Researcher: An arginine stands at the edge of a largely hydrophobic site on our target, ferrous iron transport protein A from Clostridia.

The target sequence is MVYPLNELNPGETAEVVWIISDPYMSDRLDSLGFSFKEHITCILGGSRDSMSAYLIRGTLIALRTENAKEVLVRSLGCV

The starting minibinder, 73 residues long, is SNHKGGIFRMTPKFPKKFKNDPDVQKYRRLAKKRKKAKKKGDKKKAKKLLIKLAKTLLKIGDKYSEILDEVQQ

Predicted starting complex, target first:
């Protein structure tokens, strides 16, 4: 099942399926490792209006909910 | 323009004007400790440090992400 990245719970891992952001944001996300089939682990969730922390390709990256919603993922299980 | 503050990561070229921020100093110290723990194979310590790093990153990002995003471009 495909869902927005902001719904990935702490400790869970998913793979990137698609990014629906505008071209500028998509290019930024891709350069950071958010590209098709890459694995993302949620490390820490924030509140609705704050950033959450994700681990991708060994790098810790913070995303606001509005940007995380634009990254579509598929669950792979817990870490 | 509004999207420029939505992504944050700590980089080696982090602006010097923020080097004395206690959270930035904490993040860098924790990152060094985690690297050492991973090198020693201490997975439990590395995982605990990753969570502490994430908490610290979110504090820095919530505070500075829009300004830092401009500088990091």

How do they meet?

Modeller: Every structure and outcome here is computed, and no experiment supports any statement about binding. That arginine, the target's Arg64, hydrogen-bonds to the binder's N-terminal loop. Binder Ile7 sits in a pocket of target Met25, Arg28, Leu29, Leu32 and Leu63, while the binder's third helix covers the neighboring strands.

Researcher: The first round changes the binder's glycine 6 to serine, alanine 54 to glutamine, lysine 55 to leucine and aspartate 62 to asparagine. Gly6 bonds to target Arg64, Ala54 and Lys55 meet target Leu44, and Asp62 skims the surface.

Modeller: The calculation strongly disfavors this, and no reliable pose emerges. Glutamine may be too large where alanine fits against target Ile43, Leu44 and Leu60.

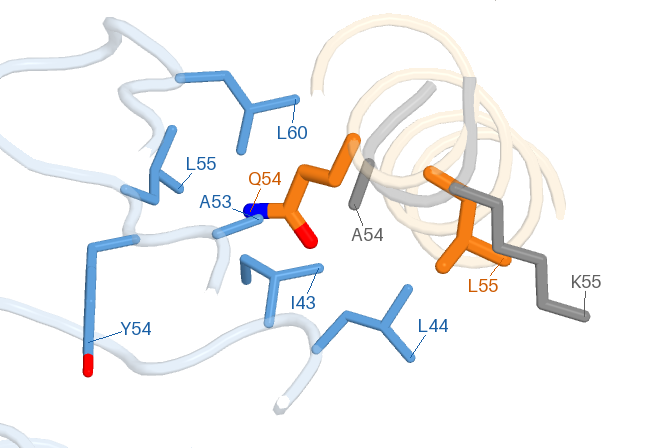
Alanine 54 to glutamine and lysine 55 to leucine, overlaid on the earlier pose near target Ile43, Leu44 and Leu60, with old side chains gray, new ones orange and target residues blue. The close-ups each come from a single predicted structure, whose polar contacts are dashed; some don't hold up in repeat predictions, and the text doesn't count them.

Researcher: What about glycine 5 to alanine with aspartate 62 to glutamate? Gly5's backbone bonds to target Arg64, and Asp62 grazes target Ser50, Met51 and Arg64.

Modeller: This is predicted to bind better and becomes the parent sequence, the base for further mutations. Both new residues only brush the target, so the contacts don't explain the gain.

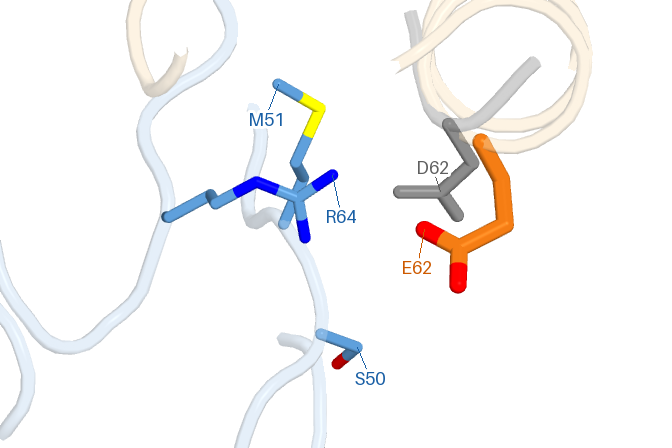
Aspartate 62 to glutamate, beside target Ser50, Met51 and Arg64.

Researcher: Next come histidine 3 to arginine, lysine 4 to valine and isoleucine 7 to glutamate. His3 is now free, Lys4 grazes target Arg28, and Ile7 fills the pocket.

Modeller: It underperforms badly in silico. The pose shifts, and none of the new residues holds a contact. Burying glutamate's charge among leucines is probably too costly.

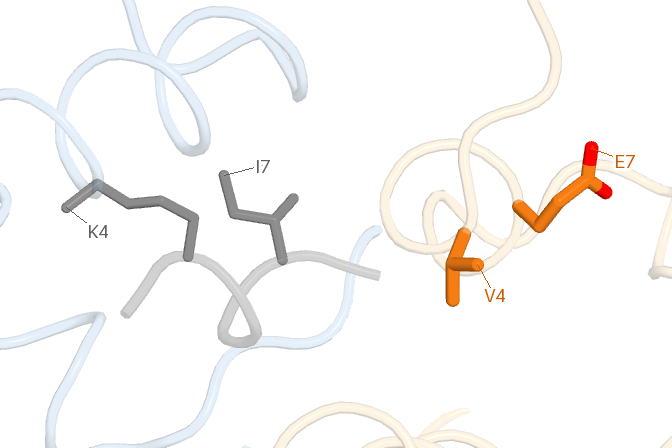
Isoleucine 7 to glutamate and lysine 4 to valine, with no target residue near enough to draw.

Researcher: And histidine 3 to asparagine, isoleucine 7 to tyrosine, arginine 9 to valine and leucine 58 to valine? Beside the pocketed Ile7, Arg9 touches target Leu32, while Leu58 covers target Leu44 and Met51 through Ala53.

Modeller: The calculation favors this set, making it the parent sequence. In a shifted pose, Tyr7 meets target Met25 and Asn67 and hydrogen-bonds to Glu70. Val9 touches target Leu32 and Leu63, and Val58 keeps Leu44 and Met51. Valine plausibly suits those leucines better than arginine, though no mutation is isolated.

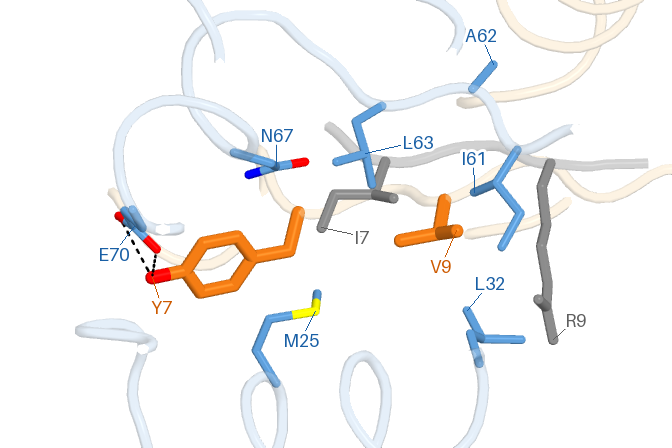
Isoleucine 7 to tyrosine and arginine 9 to valine, near target Met25, Leu32, Leu63 and Glu70.

Researcher: Now take valine 9 to glutamine, valine 58 to leucine, serine 65 to alanine and aspartate 69 to serine. The valines make those hydrophobic contacts, Ser65 hydrogen-bonds to target Arg64, and Asp69 forms a salt bridge with it.

Modeller: Predicted binding is far worse, with no dependable pose. Removing two partners of Arg64 while making position 9 polar could account for that.

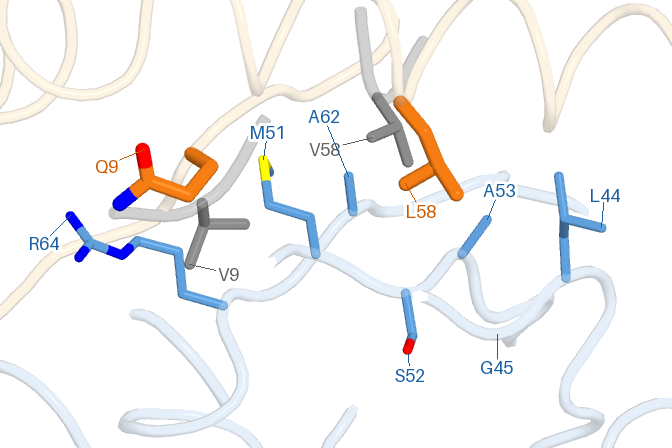
Valine 58 to leucine and valine 9 to glutamine, with target Leu44, Met51 and Ala62.

Researcher: This round has glycine 6 to aspartate, tyrosine 7 to isoleucine, valine 9 to phenylalanine and proline 12 to lysine. Their current target partners include Arg64, Glu70, Leu32 and Thr59, respectively.

Modeller: It is heavily disfavored by the calculation. Asp6, Ile7 and Phe9 make only glancing contacts, and Lys12 nothing lasting. The loop may be unable to seat with the added bulk.

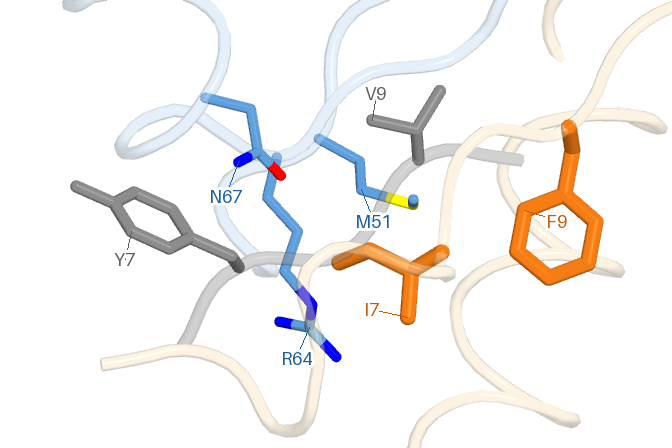
Valine 9 to phenylalanine and tyrosine 7 to isoleucine, with target Met51, Arg64 and Asn67.

Researcher: How about asparagine 20 to aspartate, leucine 57 to histidine and leucine 68 to isoleucine? Only Leu57 engages the target, along Leu60, Ile61 and Ala62.

Modeller: That is predicted to bind much worse. His57 loses target Ile61, and the binder's Phe8 and Val9 shed contacts too. A polar ring probably suits this hydrophobic strand poorly.

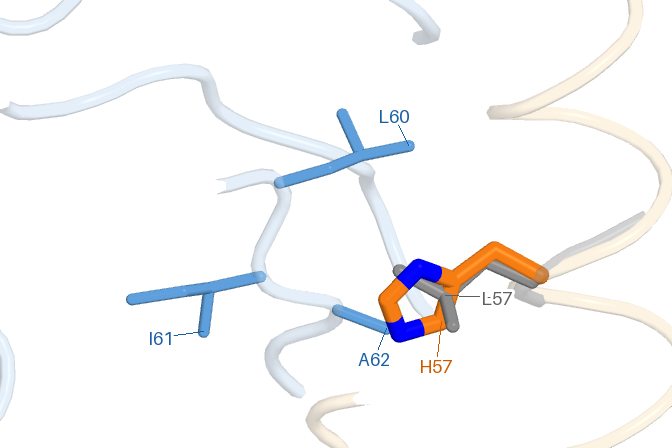
Leucine 57 to histidine, against target Leu60, Ile61 and Ala62.

Researcher: Suppose leucine 57 to histidine comes with tyrosine 7 to isoleucine. Leu57 lies on that strand, and Tyr7 against target Met25, Asn67 and Glu70.

Modeller: The pair underperforms by a wide margin in silico and cannot be placed with confidence. Histidine is the suspect shared with the previous round.

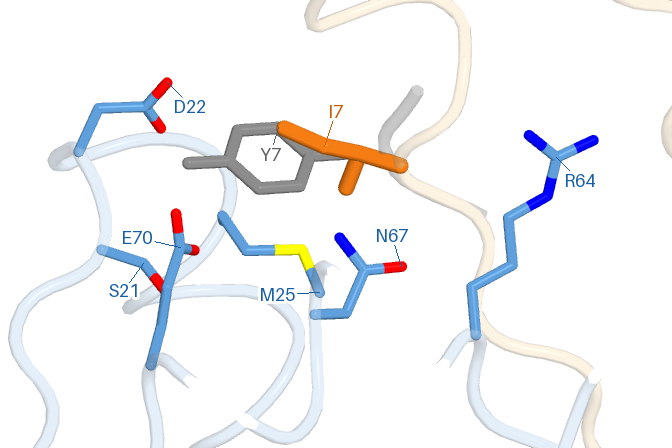
Tyrosine 7 to isoleucine, near target Met25, Asn67 and Glu70.

Researcher: In the third helix, consider isoleucine 51 to tryptophan, leucine 53 to asparagine, alanine 54 to methionine and lysine 55 to glutamine. Ile51 and Leu53 graze target Ile43 and Leu60 respectively, Ala54 nestles against both and Leu44, and Lys55 touches Leu44.

Modeller: The calculation sharply disfavors them and finds no trustworthy pose. As in the first round, a larger residue 54 may push the helix away.

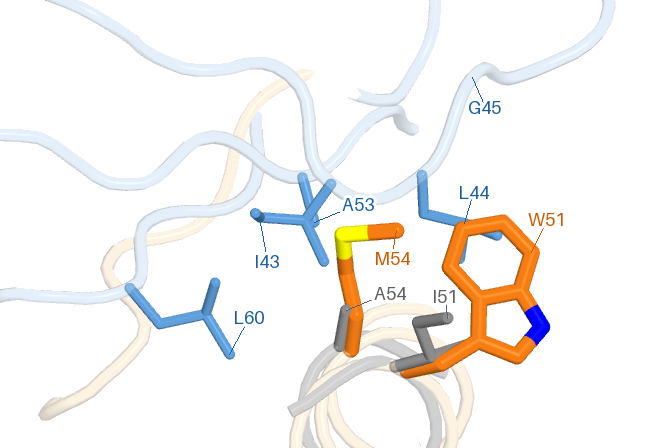
Alanine 54 to methionine and isoleucine 51 to tryptophan, overlaid on the earlier pose by target Ile43, Leu44 and Leu60.

Researcher: What of tyrosine 7 to isoleucine, leucine 57 to histidine and leucine 68 to isoleucine together? Tyr7 bonds to target Glu70, Leu57 covers the strand, and Leu68 has no partner.

Modeller: Expected binding is far worse. The pose shifts, Ile7 enters the pocket and His57 spans the strand, but binder Phe8 loses target Arg64 and Asn67, and Val9 loses Leu63. Histidine may pay a burial cost even when it fits.

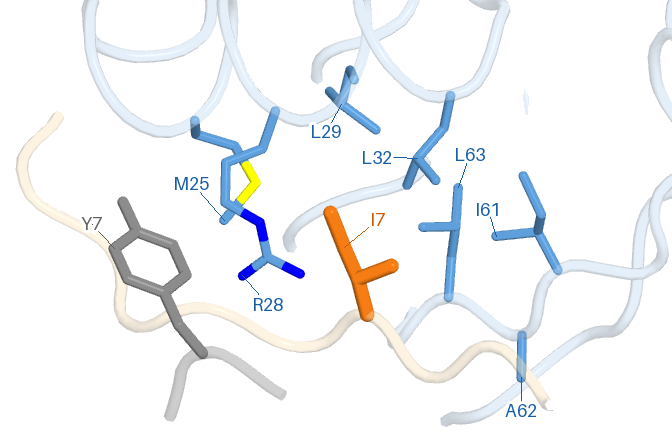
Tyrosine 7 to isoleucine, among target Met25, Arg28, Leu29, Leu32 and Leu63.

Researcher: Then we have tyrosine 7 to tryptophan, valine 9 to isoleucine and alanine 54 to arginine. On the target, Tyr7 reaches Glu70, Val9 meets Leu32 and Leu63, and Ala54 faces Ile43, Leu44 and Leu60.

Modeller: This greatly underperforms in silico, leaving the pose uncertain. Arginine fits the idea of crowding at position 54, although losing tyrosine's hydroxyl could also matter.

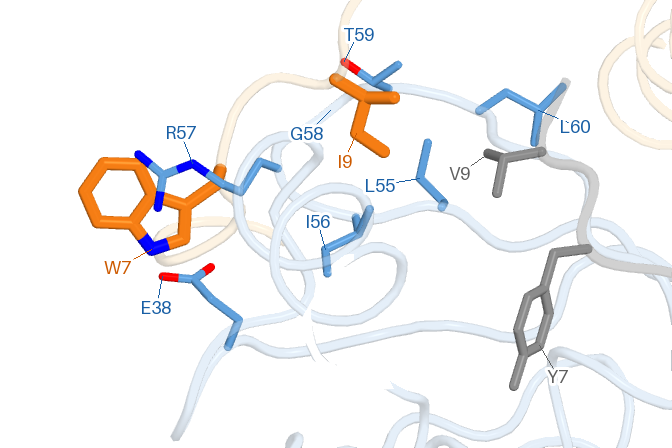
Valine 9 to isoleucine and tyrosine 7 to tryptophan, overlaid on the earlier pose with target Glu38 and Leu55 through Leu60.

Researcher: And tyrosine 7 to isoleucine, leucine 57 to phenylalanine and serine 65 to alanine? Tyr7 and Ser65 hydrogen-bond to target Glu70 and Arg64 respectively, and Leu57 rests on the strand.

Modeller: The variant is predicted to bind much worse. Phe57 keeps the strand contacts, but Ile7 reaches only target Met25, and Ala65 just brushes Met51. New contacts elsewhere, including two binder residues' bonds to target Arg28, apparently fail to compensate.

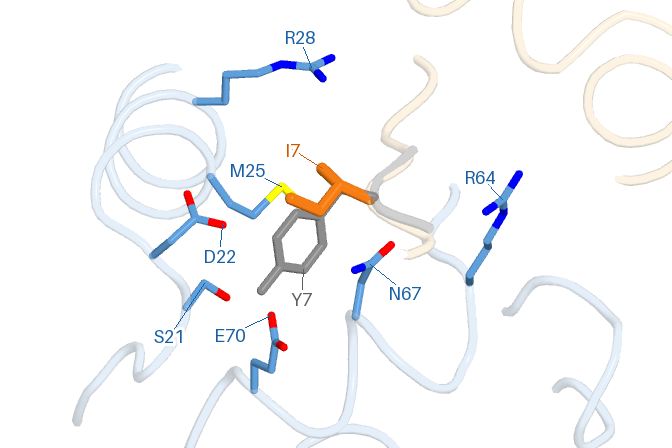
Tyrosine 7 to isoleucine, with target Met25, Arg28, Asn67 and Glu70.

Researcher: Next are glycine 6 to glutamine, isoleucine 51 to methionine and leucine 53 to tryptophan. Gly6's backbone bonds to target Arg64, and the others lightly touch target Ile43 and Leu60.

Modeller: They are strongly disfavored by the calculation, with no credible pose. The loop may need glycine's flexibility, or tryptophan may disturb the helix.

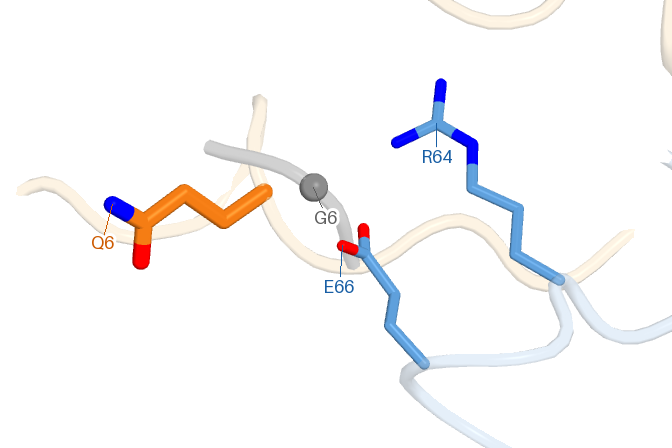
Glycine 6 to glutamine, beside target Arg64 and Glu66.

Researcher: What happens with methionine 10 to phenylalanine and serine 65 to tyrosine? Met10 pairs backbones with target Ala62, and Ser65 bonds to target Arg64.

Modeller: It underperforms in silico. Both bonds survive, and the rings add contact with target Met51 and Arg64, but binder Phe8 loses Met51 and Asn67. The two phenylalanines may compete for space.

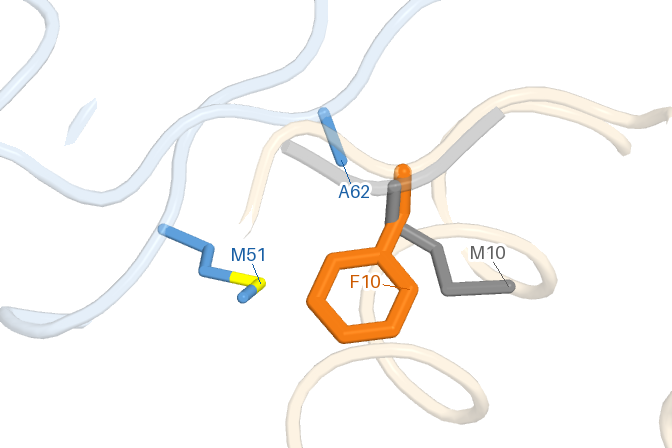
Methionine 10 to phenylalanine, next to target Met51 and Ala62.

Researcher: Consider tyrosine 7 to isoleucine, proline 15 to alanine and isoleucine 67 to valine. Only Tyr7 holds the target, at Met25, Asn67 and Glu70.

Modeller: This is predicted to bind far better and becomes the parent sequence. The pose shifts, Ile7 fills the pocket, and binder Gly6 and Phe8 regain backbone pairing with target Arg64 and Ala62. Ala15 and Val67 stay off the target but may help indirectly. Earlier rounds restoring Ile7 also altered Gly6 or Leu57, which may have masked its value.

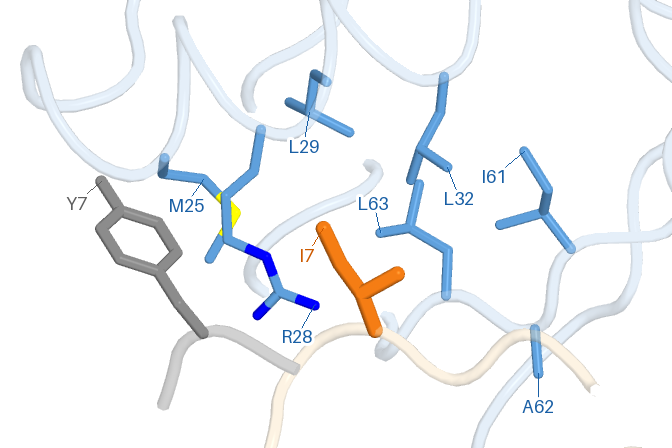
Tyrosine 7 to isoleucine, surrounded by target Met25, Arg28, Leu29, Leu32 and Leu63.

Researcher: Now take glycine 6 to phenylalanine, phenylalanine 8 to tryptophan, valine 9 to phenylalanine and isoleucine 51 to serine. Gly6 and Phe8 make those backbone pairs, Val9 meets target Leu32 and Ile61, and Ile51 grazes target Ile43.

Modeller: The calculation disfavors it. Positions 8, 9 and 51 keep their partners. Phe6 leans on target Met51 and Arg64 and bonds to Asn67, but backbone bonds to Arg64 disappear, which probably outweighs the added packing.

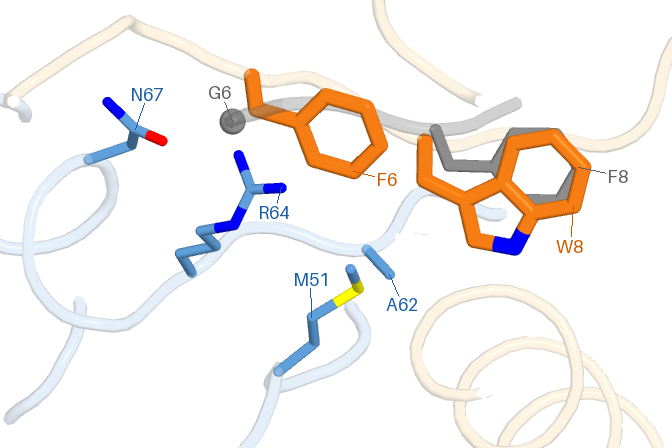
Glycine 6 to phenylalanine and phenylalanine 8 to tryptophan, near target Met51, Ala62, Arg64 and Asn67.

Researcher: How about isoleucine 7 to methionine, valine 9 to serine, leucine 57 to tyrosine and glutamate 62 to histidine? The first three cover pocket and strand, while Glu62 contacts target Ser50 and Met51 and forms a salt bridge with Arg64.

Modeller: Modelled binding is much worse. Met7 and Tyr57 retain their partners, but Ser9 loses target Ile61, and His62 keeps Ser50 and Met51 without the salt bridge. Binder Lys4 and Ala5 also release Arg64, so a looser hold on that arginine is a plausible cause.

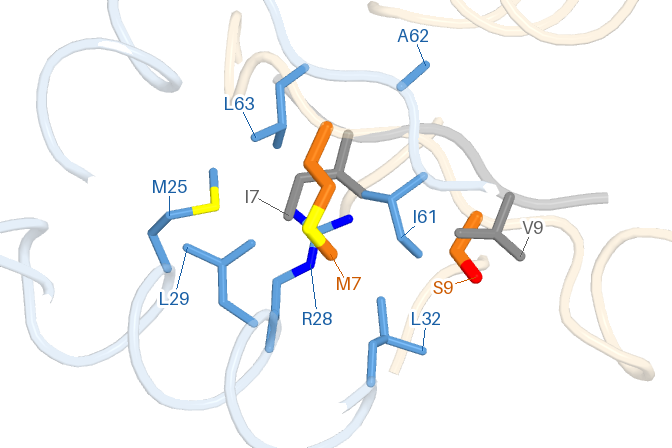
Isoleucine 7 to methionine and valine 9 to serine, among target Met25, Leu29, Leu32, Ile61 and Leu63.

Researcher: Which design comes out best overall?

Modeller: The one from round fifteen, predicted to bind far better than the start. It carries Asn3, Ala5, Val9, Ala15, Val58, Glu62 and Val67, with the original Ile7 restored.

Its sequence is SNNKAGIFVMTPKFAKKFKNDPDVQKYRRLAKKRKKAKKKGDKKKAKKLLIKLAKTLVKIGEKYSEVLDEVQQ

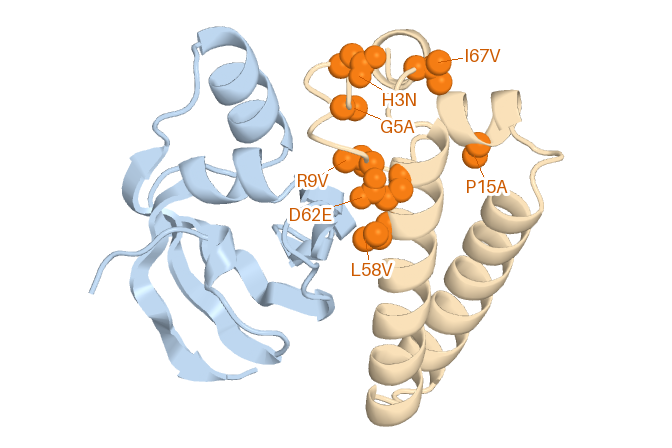
The final complex, with the target pale blue, the binder pale orange and side chains that differ from the start as orange spheres.

Researcher: So what does this target want from a binder?

Modeller: The predictions favor a loop that pairs its backbone with target Ala62 and Arg64, with glycine at binder position 6, isoleucine at 7 in the hydrophobic pocket, and a compact valine at 9 beside target Leu32. On the binder's helix, they favor small Ala54 and aliphatic Leu50, Leu57 and Val58 over the strands, with acidic Glu62 facing target Arg64.

They disfavor designs with charge at position 7, polar residues at 9, larger side chains at 6 or 54, or rings at 57. Because the mutations come in groups, each of these preferences remains an inference.